# Editing a minibinder against a plasmid mobilization protein

The target was a plasmid mobilization protein from Erysipelotrichales, and the sequence used may represent only one domain. Its binding site was a largely helical surface with a short loop at one end. All structures and binding outcomes described here were computed, and none was measured experimentally.

Target sequence: MRKRTKEVLFRMTDEEYIFFSEKVIESGLSKQKYLLAAALDKEITNGKELGALTELNKNMAKQLSAINQVITDLDGFLTFNEIYGELPDNEEIHSLIEQFKECRFEGVMLWELLRSYLVDQNQKLD

Starting minibinder, 83 residues: MTEEQLEEVKKLEEEDDKLFENAETFEDFPAEKFRAIMIAIRNILLILAAKGDKEYYEKALKDYEEIMKIYKEAKEIAEKARQ

This is the structural model for those sequences.
Amino acid sequence: MRKRTKEVLFRMTDEEYIFFSEKVIESGLSKQKYLLAAALDKEITNGKELGALTELNKNMAKQLSAINQVITDLDGFLTFNEIYGELPDNEEIHSLIEQFKECRFEGVMLWELLRSYLVDQNQKLD
Amino acid sequence: MTEEQLEEVKKLEEEDDKLFENAETFEDFPAEKFRAIMIAIRNILLILAAKGDKEYYEKALKDYEEIMKIYKEAKEIAEKARQ
């Protein structure tokens, strides 16, 4: 009784077939085993990584309103200084800078985690 | 605020404008959020320069460079993943 009963058909260019054949020869496997190992053991970067980037984009969109409020406050300080020659004291400025760092940190941290994941997947494929 | 610091912030703005001039926004890549962050940091640089707060000014410059590096890497990865 045959264990493998499902077929998938696809086409290659001549150049793709030459490169594929060289990889199969280097592997020491049959074409059947080589294709199964490559297909089953590799993660497809494009689909999964695009999903993760979409989630990062949604998270950063939630923070955009907070970031825009910080920009508005900073513009207000600059405008007040232009008119009156006065800025808030350093404690107020440093506090706003720390608030800004907190607003952007979550989105940047999520991107750093995603980037680390994407790099690890690329190293696996290579 | 010194003329050197004003020139520096203007240079950062020009580099930022060039970097984002032909950027495409797609669902997986938050280009306009990174630009908003960089605009905020440039405003912070102007305020710190006006206060003469050199220590925080240098910290904000390093922060700007870090954010720029992250954006460039994210853009490269996102473009590669779409190919």
């Amino acid at each position: 009784m045959r264990k493998r009963t499902k077929e998938v058909l696809f086409r290659m260019t001549d150049e793709e077939y030459i490169f594929f054949s060289e990889k199969v020869i280097e592997s020491g496997l049959s074409k059947q085993k080589y294709l199964l190992a490559a297909a089953l053991d590799k993660e497809i970067t494009n689909g999964k990584e695009l999903g993760a980037l979409t989630e990062l984009n949604k998270n950063m969109a939630k923070q955009l309103s907070a970031i825009n409020q910080v920009i508005t406050d900073l513009d207000g300080f600059l405008t007040f200084n232009e008119i009156y020659g006065e800025l808030p004291d350093n404690e107020e400025i440093h506090s706003l800078i720390e608030q800004f760092k907190e607003c952007r940190f979550e989105g940047v941290m999520l991107w750093e985690l995603l980037r680390s994941y994407l790099v690890d997947q690329n190293q696996k494929l290579d | 605020m010194t003329e050197e610091q004003l020139e520096e912030v203007k240079k950062l703005e020009e580099e930022d404008d060039k970097l984002f001039e032909n950027a495409e926004t797609f669902e997986d890549f938050p280009a306009e959020k990174f630009r908003a962050i960089m605009i905020a940091i440039r405003n912070i640089l102007l305020i710190l320069a006006a206060k003469g707060d050199k220590e925080y000014y240098e910290k904000a410059l390093k922060d700007y460079e870090e954010i720029m590096k992250i954006y460039k890497e994210a853009k490269e990865i996102a473009e590669k993943a779409r190919q």

The binder's second helix initially ran from the target's Asn57 and Met60, past Leu74 and Phe100, to the loop around Leu87. Its third helix lay against the target's Arg104, Trp111 and Arg115. A script chose the edits, applying each set to the running best.

## The Asp75 patch and the edges of the site

The first variant carried Asn43Lys and was predicted to bind far more strongly than the starting design. The binder's Asn43 had touched the target's Leu74 and Leu78 and hydrogen-bonded to Asp75. Lysine kept the leucine contacts, reached Ile71 and formed a salt bridge with Asp75. Its long hydrocarbon stem and positive tip probably suited this acid set among nonpolar residues. The binder's Pro30 and Phe34 also met the target's Trp111, and the variant became the running best.

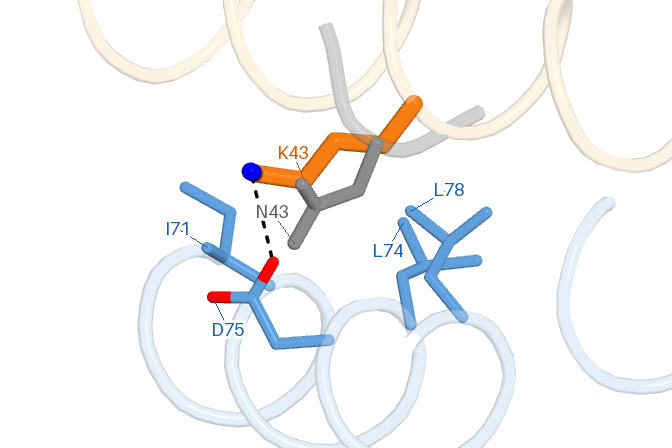
Asn43Lys beside the target's Ile71, Leu74, Asp75 and Leu78, with the old side chain gray, the new one orange and target residues blue. Each close-up shows one of several predicted models, with close polar atoms joined by dashes; the description keeps to bonds found in a majority of the models.

With Lys43Glu and Ile70Val included, the binder was expected to fall far short of the running best. No reliable bound arrangement emerged, so its contacts could not be read. Repulsion between glutamate and the target's Asp75 was a plausible cause, since the binder's Ile70 had only grazed the target, but the edits were not tested separately.

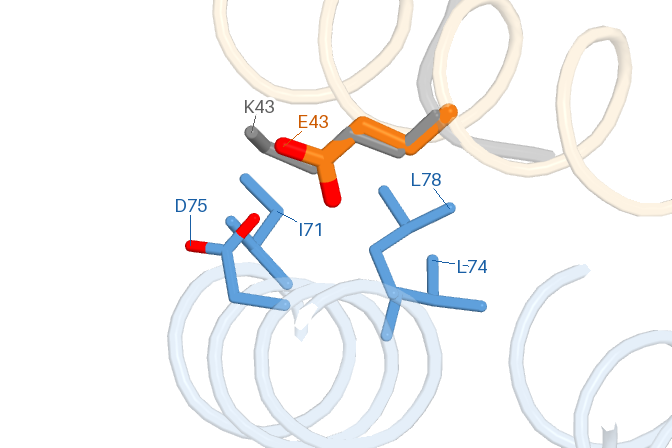
Lys43Glu with the target's Ile71, Leu74, Asp75 and Leu78.

With Tyr56His and Glu73Ile, the modelled grip on the target was about the same. Histidine rested on the target's His94, as tyrosine had, while isoleucine traded a faint contact with Arg115 for packing against Leu114 and Leu118. The binder shifted, reaching the target's Tyr117 but drawing Pro30 and Phe34 away from Trp111, so gains and losses may have cancelled. Neither edit was kept.

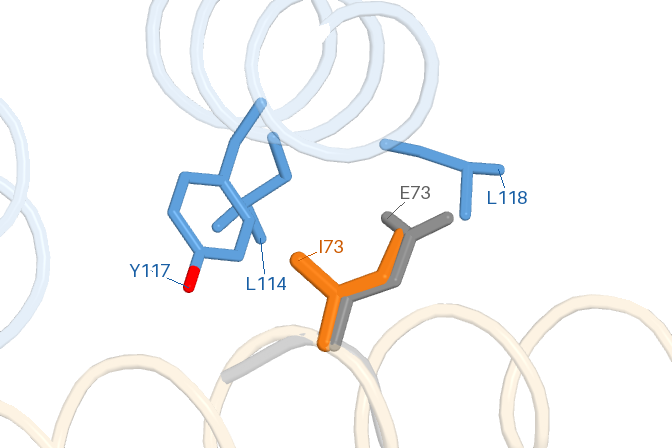
Glu73Ile near the target's Leu114, Tyr117 and Leu118, with the old binder laid onto the new pose.

For Lys51Ser, the computed verdict was neutral. The binder's lysine had lain against the target's Leu87 and Ile93 and hydrogen-bonded to the Pro88 backbone, whereas serine only brushed this region. Those interactions apparently added little here, although lysine stayed in the running best.

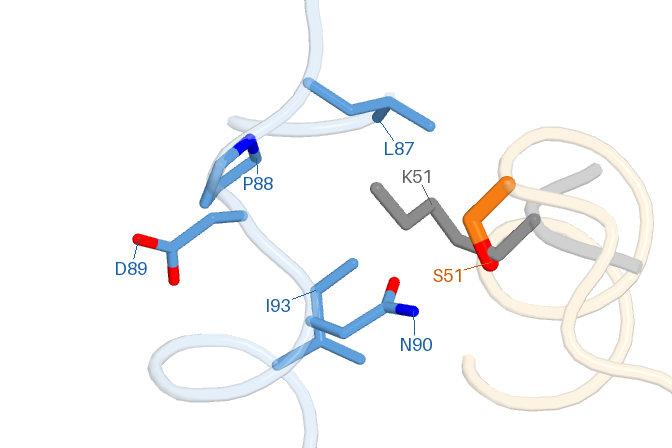
Lys51Ser beside the target's Leu87, Pro88, Asp89, Asn90 and Ile93.

## The nonpolar face around Leu64 and Phe100

The Lys33Phe and Ile37Met variant showed improved predicted binding. Where lysine had reached only the target's Met60, phenylalanine also covered Gln63, Leu64 and Gly107. Methionine preserved isoleucine's contacts with the target's Ile67 and Arg104 and added Phe100. A broad ring and a flexible nonpolar chain probably filled this surface more completely, though their shares could not be separated. Both were carried forward.

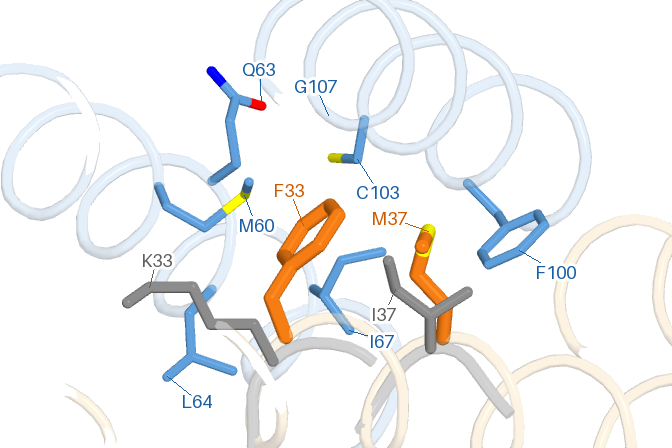
Lys33Phe and Ile37Met among the target's Met60, Gln63, Leu64, Ile67, Phe100, Cys103 and Gly107.

The binder bearing Ile41Leu was predicted to hold the target as well as the running best. Both isomers rested on the target's Phe100, suggesting that the position of the branch mattered little. The edit was not adopted at this point.

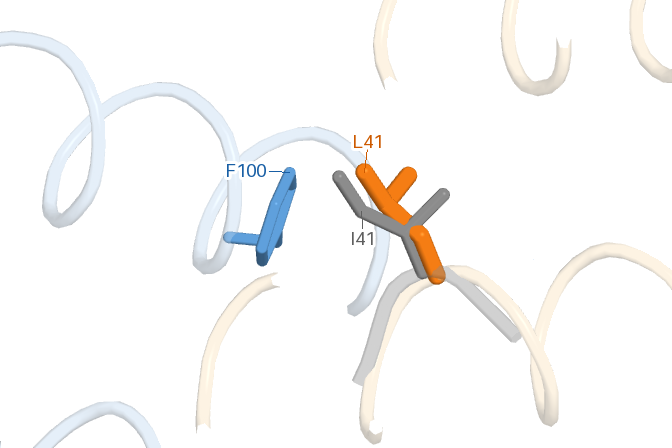
Ile41Leu against the target's Phe100.

When Phe26Pro, Ile41Trp and Ile70Val were assessed together, modelled binding was weaker than in the running best. Tryptophan reached the target's Ile97 as well as Phe100, but Pro26 and Val70 lost their predecessors' faint contacts. The binder's Asp63 also lost its salt bridge with the target's Arg104. The bulky indole may have disturbed that neighbourhood, although no single edit could be blamed.

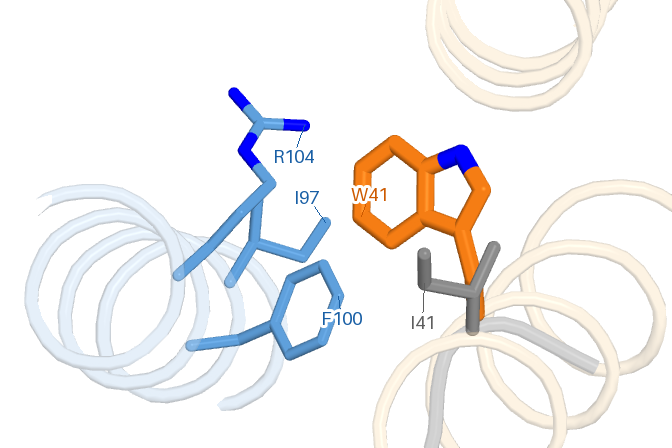
Ile41Trp with the target's Ile97, Phe100 and Arg104.

With Asp28Gly, Phe33Lys and Met37Ala included, the binder was expected to underperform the running best by a wide margin. Lysine left the patch that phenylalanine had covered and lay against the target's Glu106, while alanine retained only Phe100. Gly28 made marginal contacts where aspartate had held none. The binder shifted and its Phe34 left the target's Trp111, consistent with a loss of nonpolar bulk that had kept the helix seated.

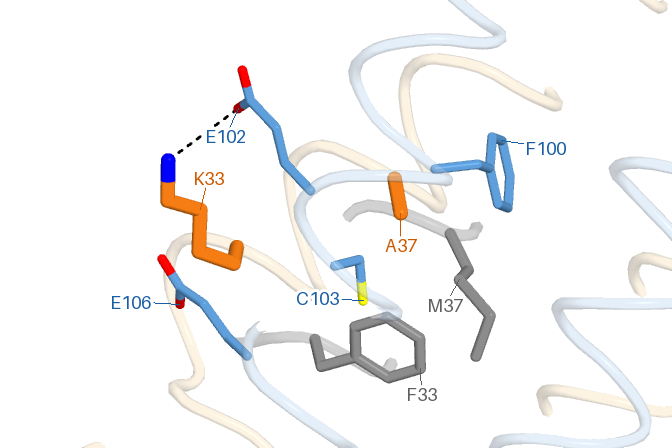
Phe33Lys and Met37Ala near the target's Phe100, Glu102, Cys103 and Glu106, with the old binder laid onto the new pose.

With Phe34Tyr, Ala40Leu and Ala81Glu, the predicted grip was worse. Tyrosine gave up the target's Trp111 and hydrogen-bonded to the backbone of Gly107 and Val108. Leucine added the target's Ile67, Val70 and Leu74 to alanine's contacts, and Glu81 reached Leu118. However, the binder's Phe33 lost the target's Leu64, and its Ala36 and Met37 lost Ile67. Extra bulk at position 40 may have propped the helices apart.

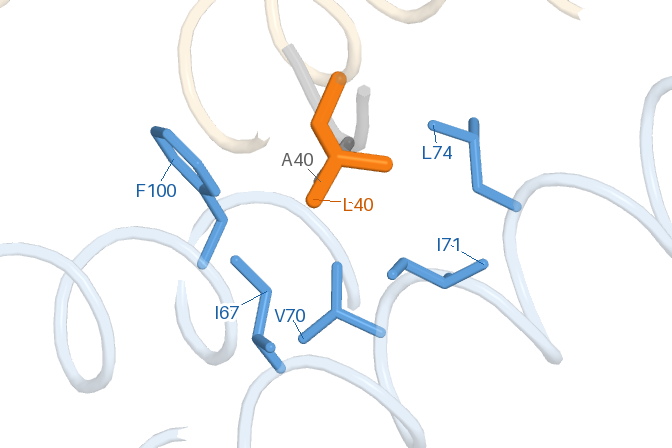
Ala40Leu among the target's Ile67, Val70, Ile71, Leu74 and Phe100.

The combination of Glu32Tyr, Ile44Val and Ile70Glu drew a neutral computed verdict and was not kept. Tyrosine, like glutamate, only skimmed the target's Leu64. The shorter valine retained Leu74 and Ile97 but lost Phe100, which the binder's Ile67 now touched. Glu70 formed a salt bridge with the target's Arg104, perhaps offsetting the lost packing.

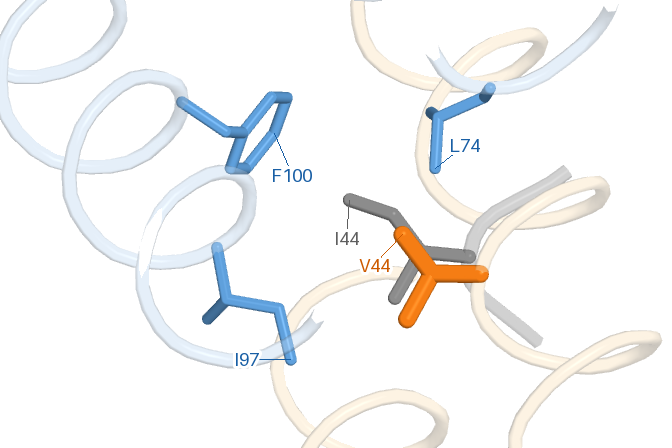
Ile44Val with the target's Leu74, Ile97 and Phe100.

The Ile41Leu, Tyr56Gly and Met68Lys variant showed improved predicted binding and became the running best. Leucine again lay on the target's Phe100, glycine gave up tyrosine's contacts with His94 and Ile97, and neither residue at position 68 held a contact. Elsewhere, the binder's Phe33 gained the target's Ile67, and its Phe34 gained Val108. Since Ile41Leu alone had been neutral, the other edits or the combination presumably mattered, but the local contacts did not explain how.

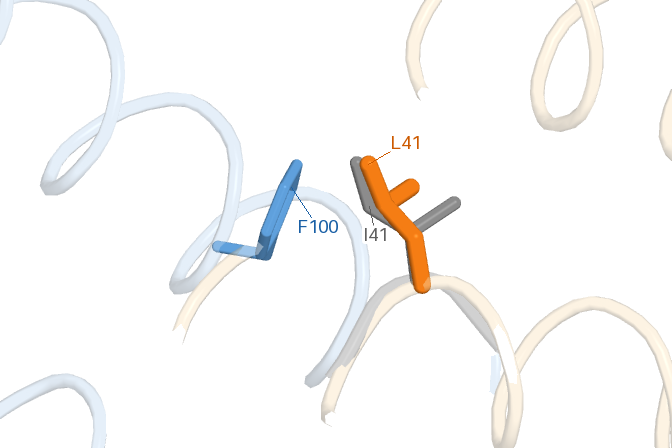
Ile41Leu beside the target's Phe100.

## The two ends and the core of the binding helix

The binder bearing Phe29Ala was predicted to stick about as well as the running best, which was retained. Phenylalanine had covered the target's Met60, Ala61 and Leu64, while alanine scarcely reached Met60. This packing at the start of the helix therefore seemed dispensable.

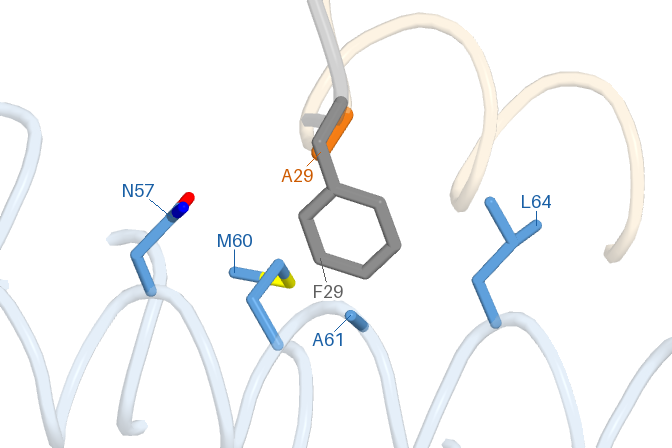
Phe29Ala near the target's Asn57, Met60, Ala61 and Leu64.

When Lys51Asn and Asp53Leu were assessed, computed binding was weaker. Asparagine still touched the target's Leu87 and Ile93 but lacked lysine's hydrogen bonds to Asn90 and the Pro88 backbone. Leucine lost aspartate's slight contact with His94, and the binder's Ile47 left the target's Pro88. Because serine had earlier been tolerated at position 51, lost hydrogen bonds were an incomplete explanation, and placing leucine in a binder loop may have contributed.

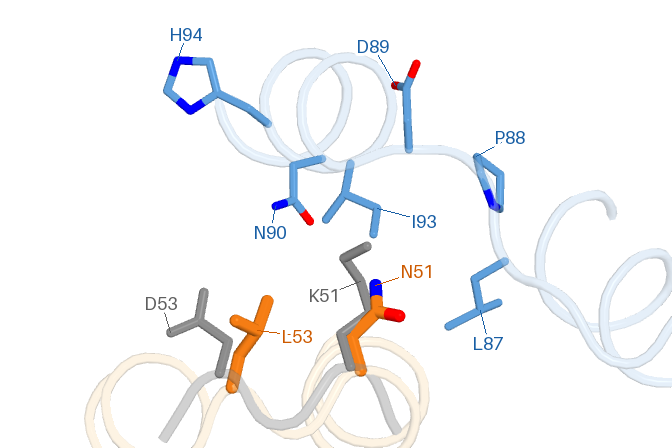
Lys51Asn and Asp53Leu with the target's Leu87, Pro88, Asp89, Asn90, Ile93 and His94.

With Phe33Val, Ala40Arg and Ala74Val included, the binder was expected to trail far behind the running best. Val33 reached only the target's Met60 and Gln63, abandoning Leu64, Ile67 and Gly107, while Val74 stayed on Trp111 as alanine had. Arginine put a large, charged side chain among the target's Ile67, Ile71, Leu74 and Phe100, and the binder's Ile39 and Lys43 lost Ile71. Both the missing ring and the crowding were plausible causes.

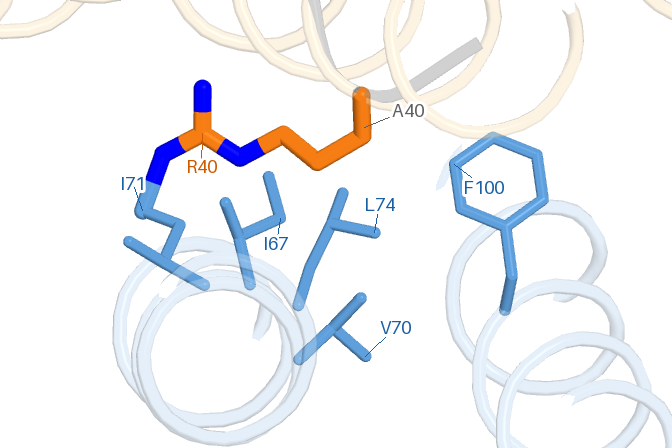
Ala40Arg among the target's Ile67, Val70, Ile71, Leu74 and Phe100.

With Leu48Pro, the modelled grip was far worse. Leucine had rested on the target's Ile97, whereas proline made no lasting contact. The binder's Ile44 also lost Ile97, and its Ile47 lost the target's Phe77 and Leu78. Proline cannot donate a backbone hydrogen bond, so it probably distorted the helix and displaced these neighbours.

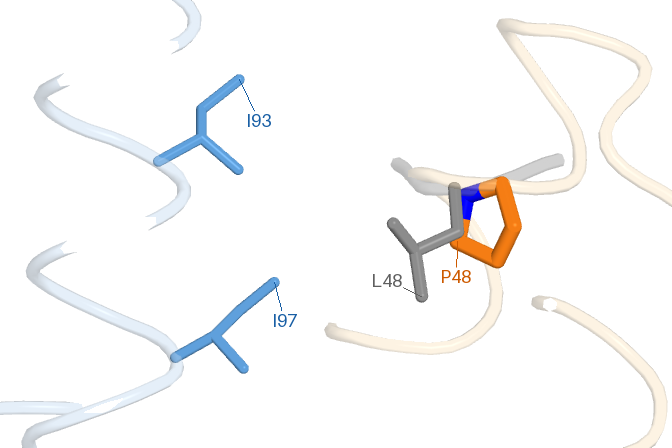
Leu48Pro beside the target's Ile93 and Ile97.

For Phe29Leu, Ala36Leu and Ile44Met, the computed verdict was neutral, and none was kept. Leu29 only brushed the surface that phenylalanine had covered, Leu36 extended from the target's Ile67 to Leu64 and Ile71, and methionine reproduced isoleucine's contacts. The binder's Leu48 lost the target's Ile97, suggesting that its contact mattered less than an intact helix.

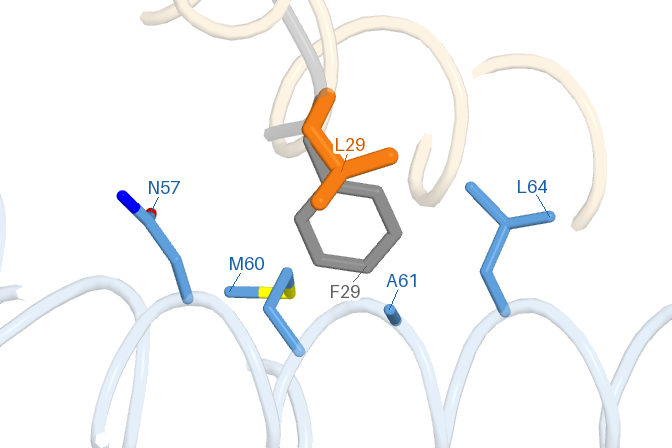
Phe29Leu near the target's Asn57, Met60, Ala61 and Leu64.

The Phe34Gly and Ile44Val variant showed greatly reduced predicted binding. Glycine lost the ring's contacts with the target's Val108 and Trp111, and valine again lost Phe100. The binder shifted, with its Glu73 leaving the target's Arg115. Ile44Val had appeared in a neutral variant, so Phe34Gly, which both removed packing and could loosen the helix, was the likelier cause, though it was not isolated.

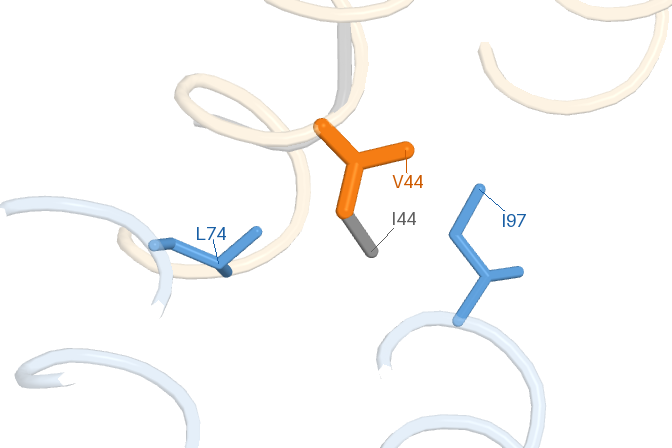
Ile44Val with the target's Leu74 and Ile97, with the old binder laid onto the new pose.

## What the predictions favored

The best design overall carried Lys33Phe, Ile37Met, Ile41Leu, Asn43Lys, Tyr56Gly and Met68Lys. It was predicted to bind far better than the starting design, with a confidently modelled interface.

Final sequence: MTEEQLEEVKKLEEEDDKLFENAETFEDFPAEFFRAMMIALRKILLILAAKGDKEGYEKALKDYEEIKKIYKEAKEIAEKARQ

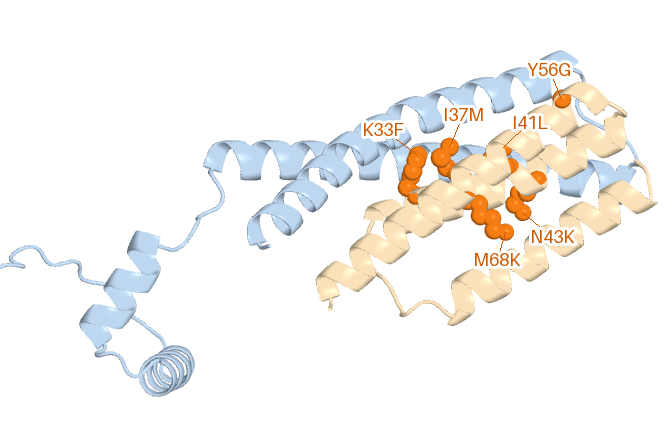
The final complex, with the target pale blue, the binder pale orange and side chains that differ from the start shown as orange spheres.

The predictions favored an unbroken, largely nonpolar second helix, with lysine at binder position 43 facing the target's Asp75. That lysine was the only gain traced to a single edit. Combined edits supported phenylalanine at 33 over the target's Leu64 and Ile67, phenylalanine at 34 against Val108 and Trp111, and methionine at 37 beside Phe100. Medium-sized nonpolar residues suited binder positions 41 and 44, and a small alanine suited 40. The binder's Ile47 and Leu48 continued this face, while acids at 63, 66 and 73 paired with the target's Arg104 and Arg115. Binder position 29 tolerated smaller residues, and 51 accepted serine.

The predictions argued most directly against proline at binder position 48. With less certainty, because other edits accompanied them, they also disfavored an acid at 43, large residues at 40, tryptophan at 41, replacement of either phenylalanine at 33 or 34, and shrinking 37 to alanine.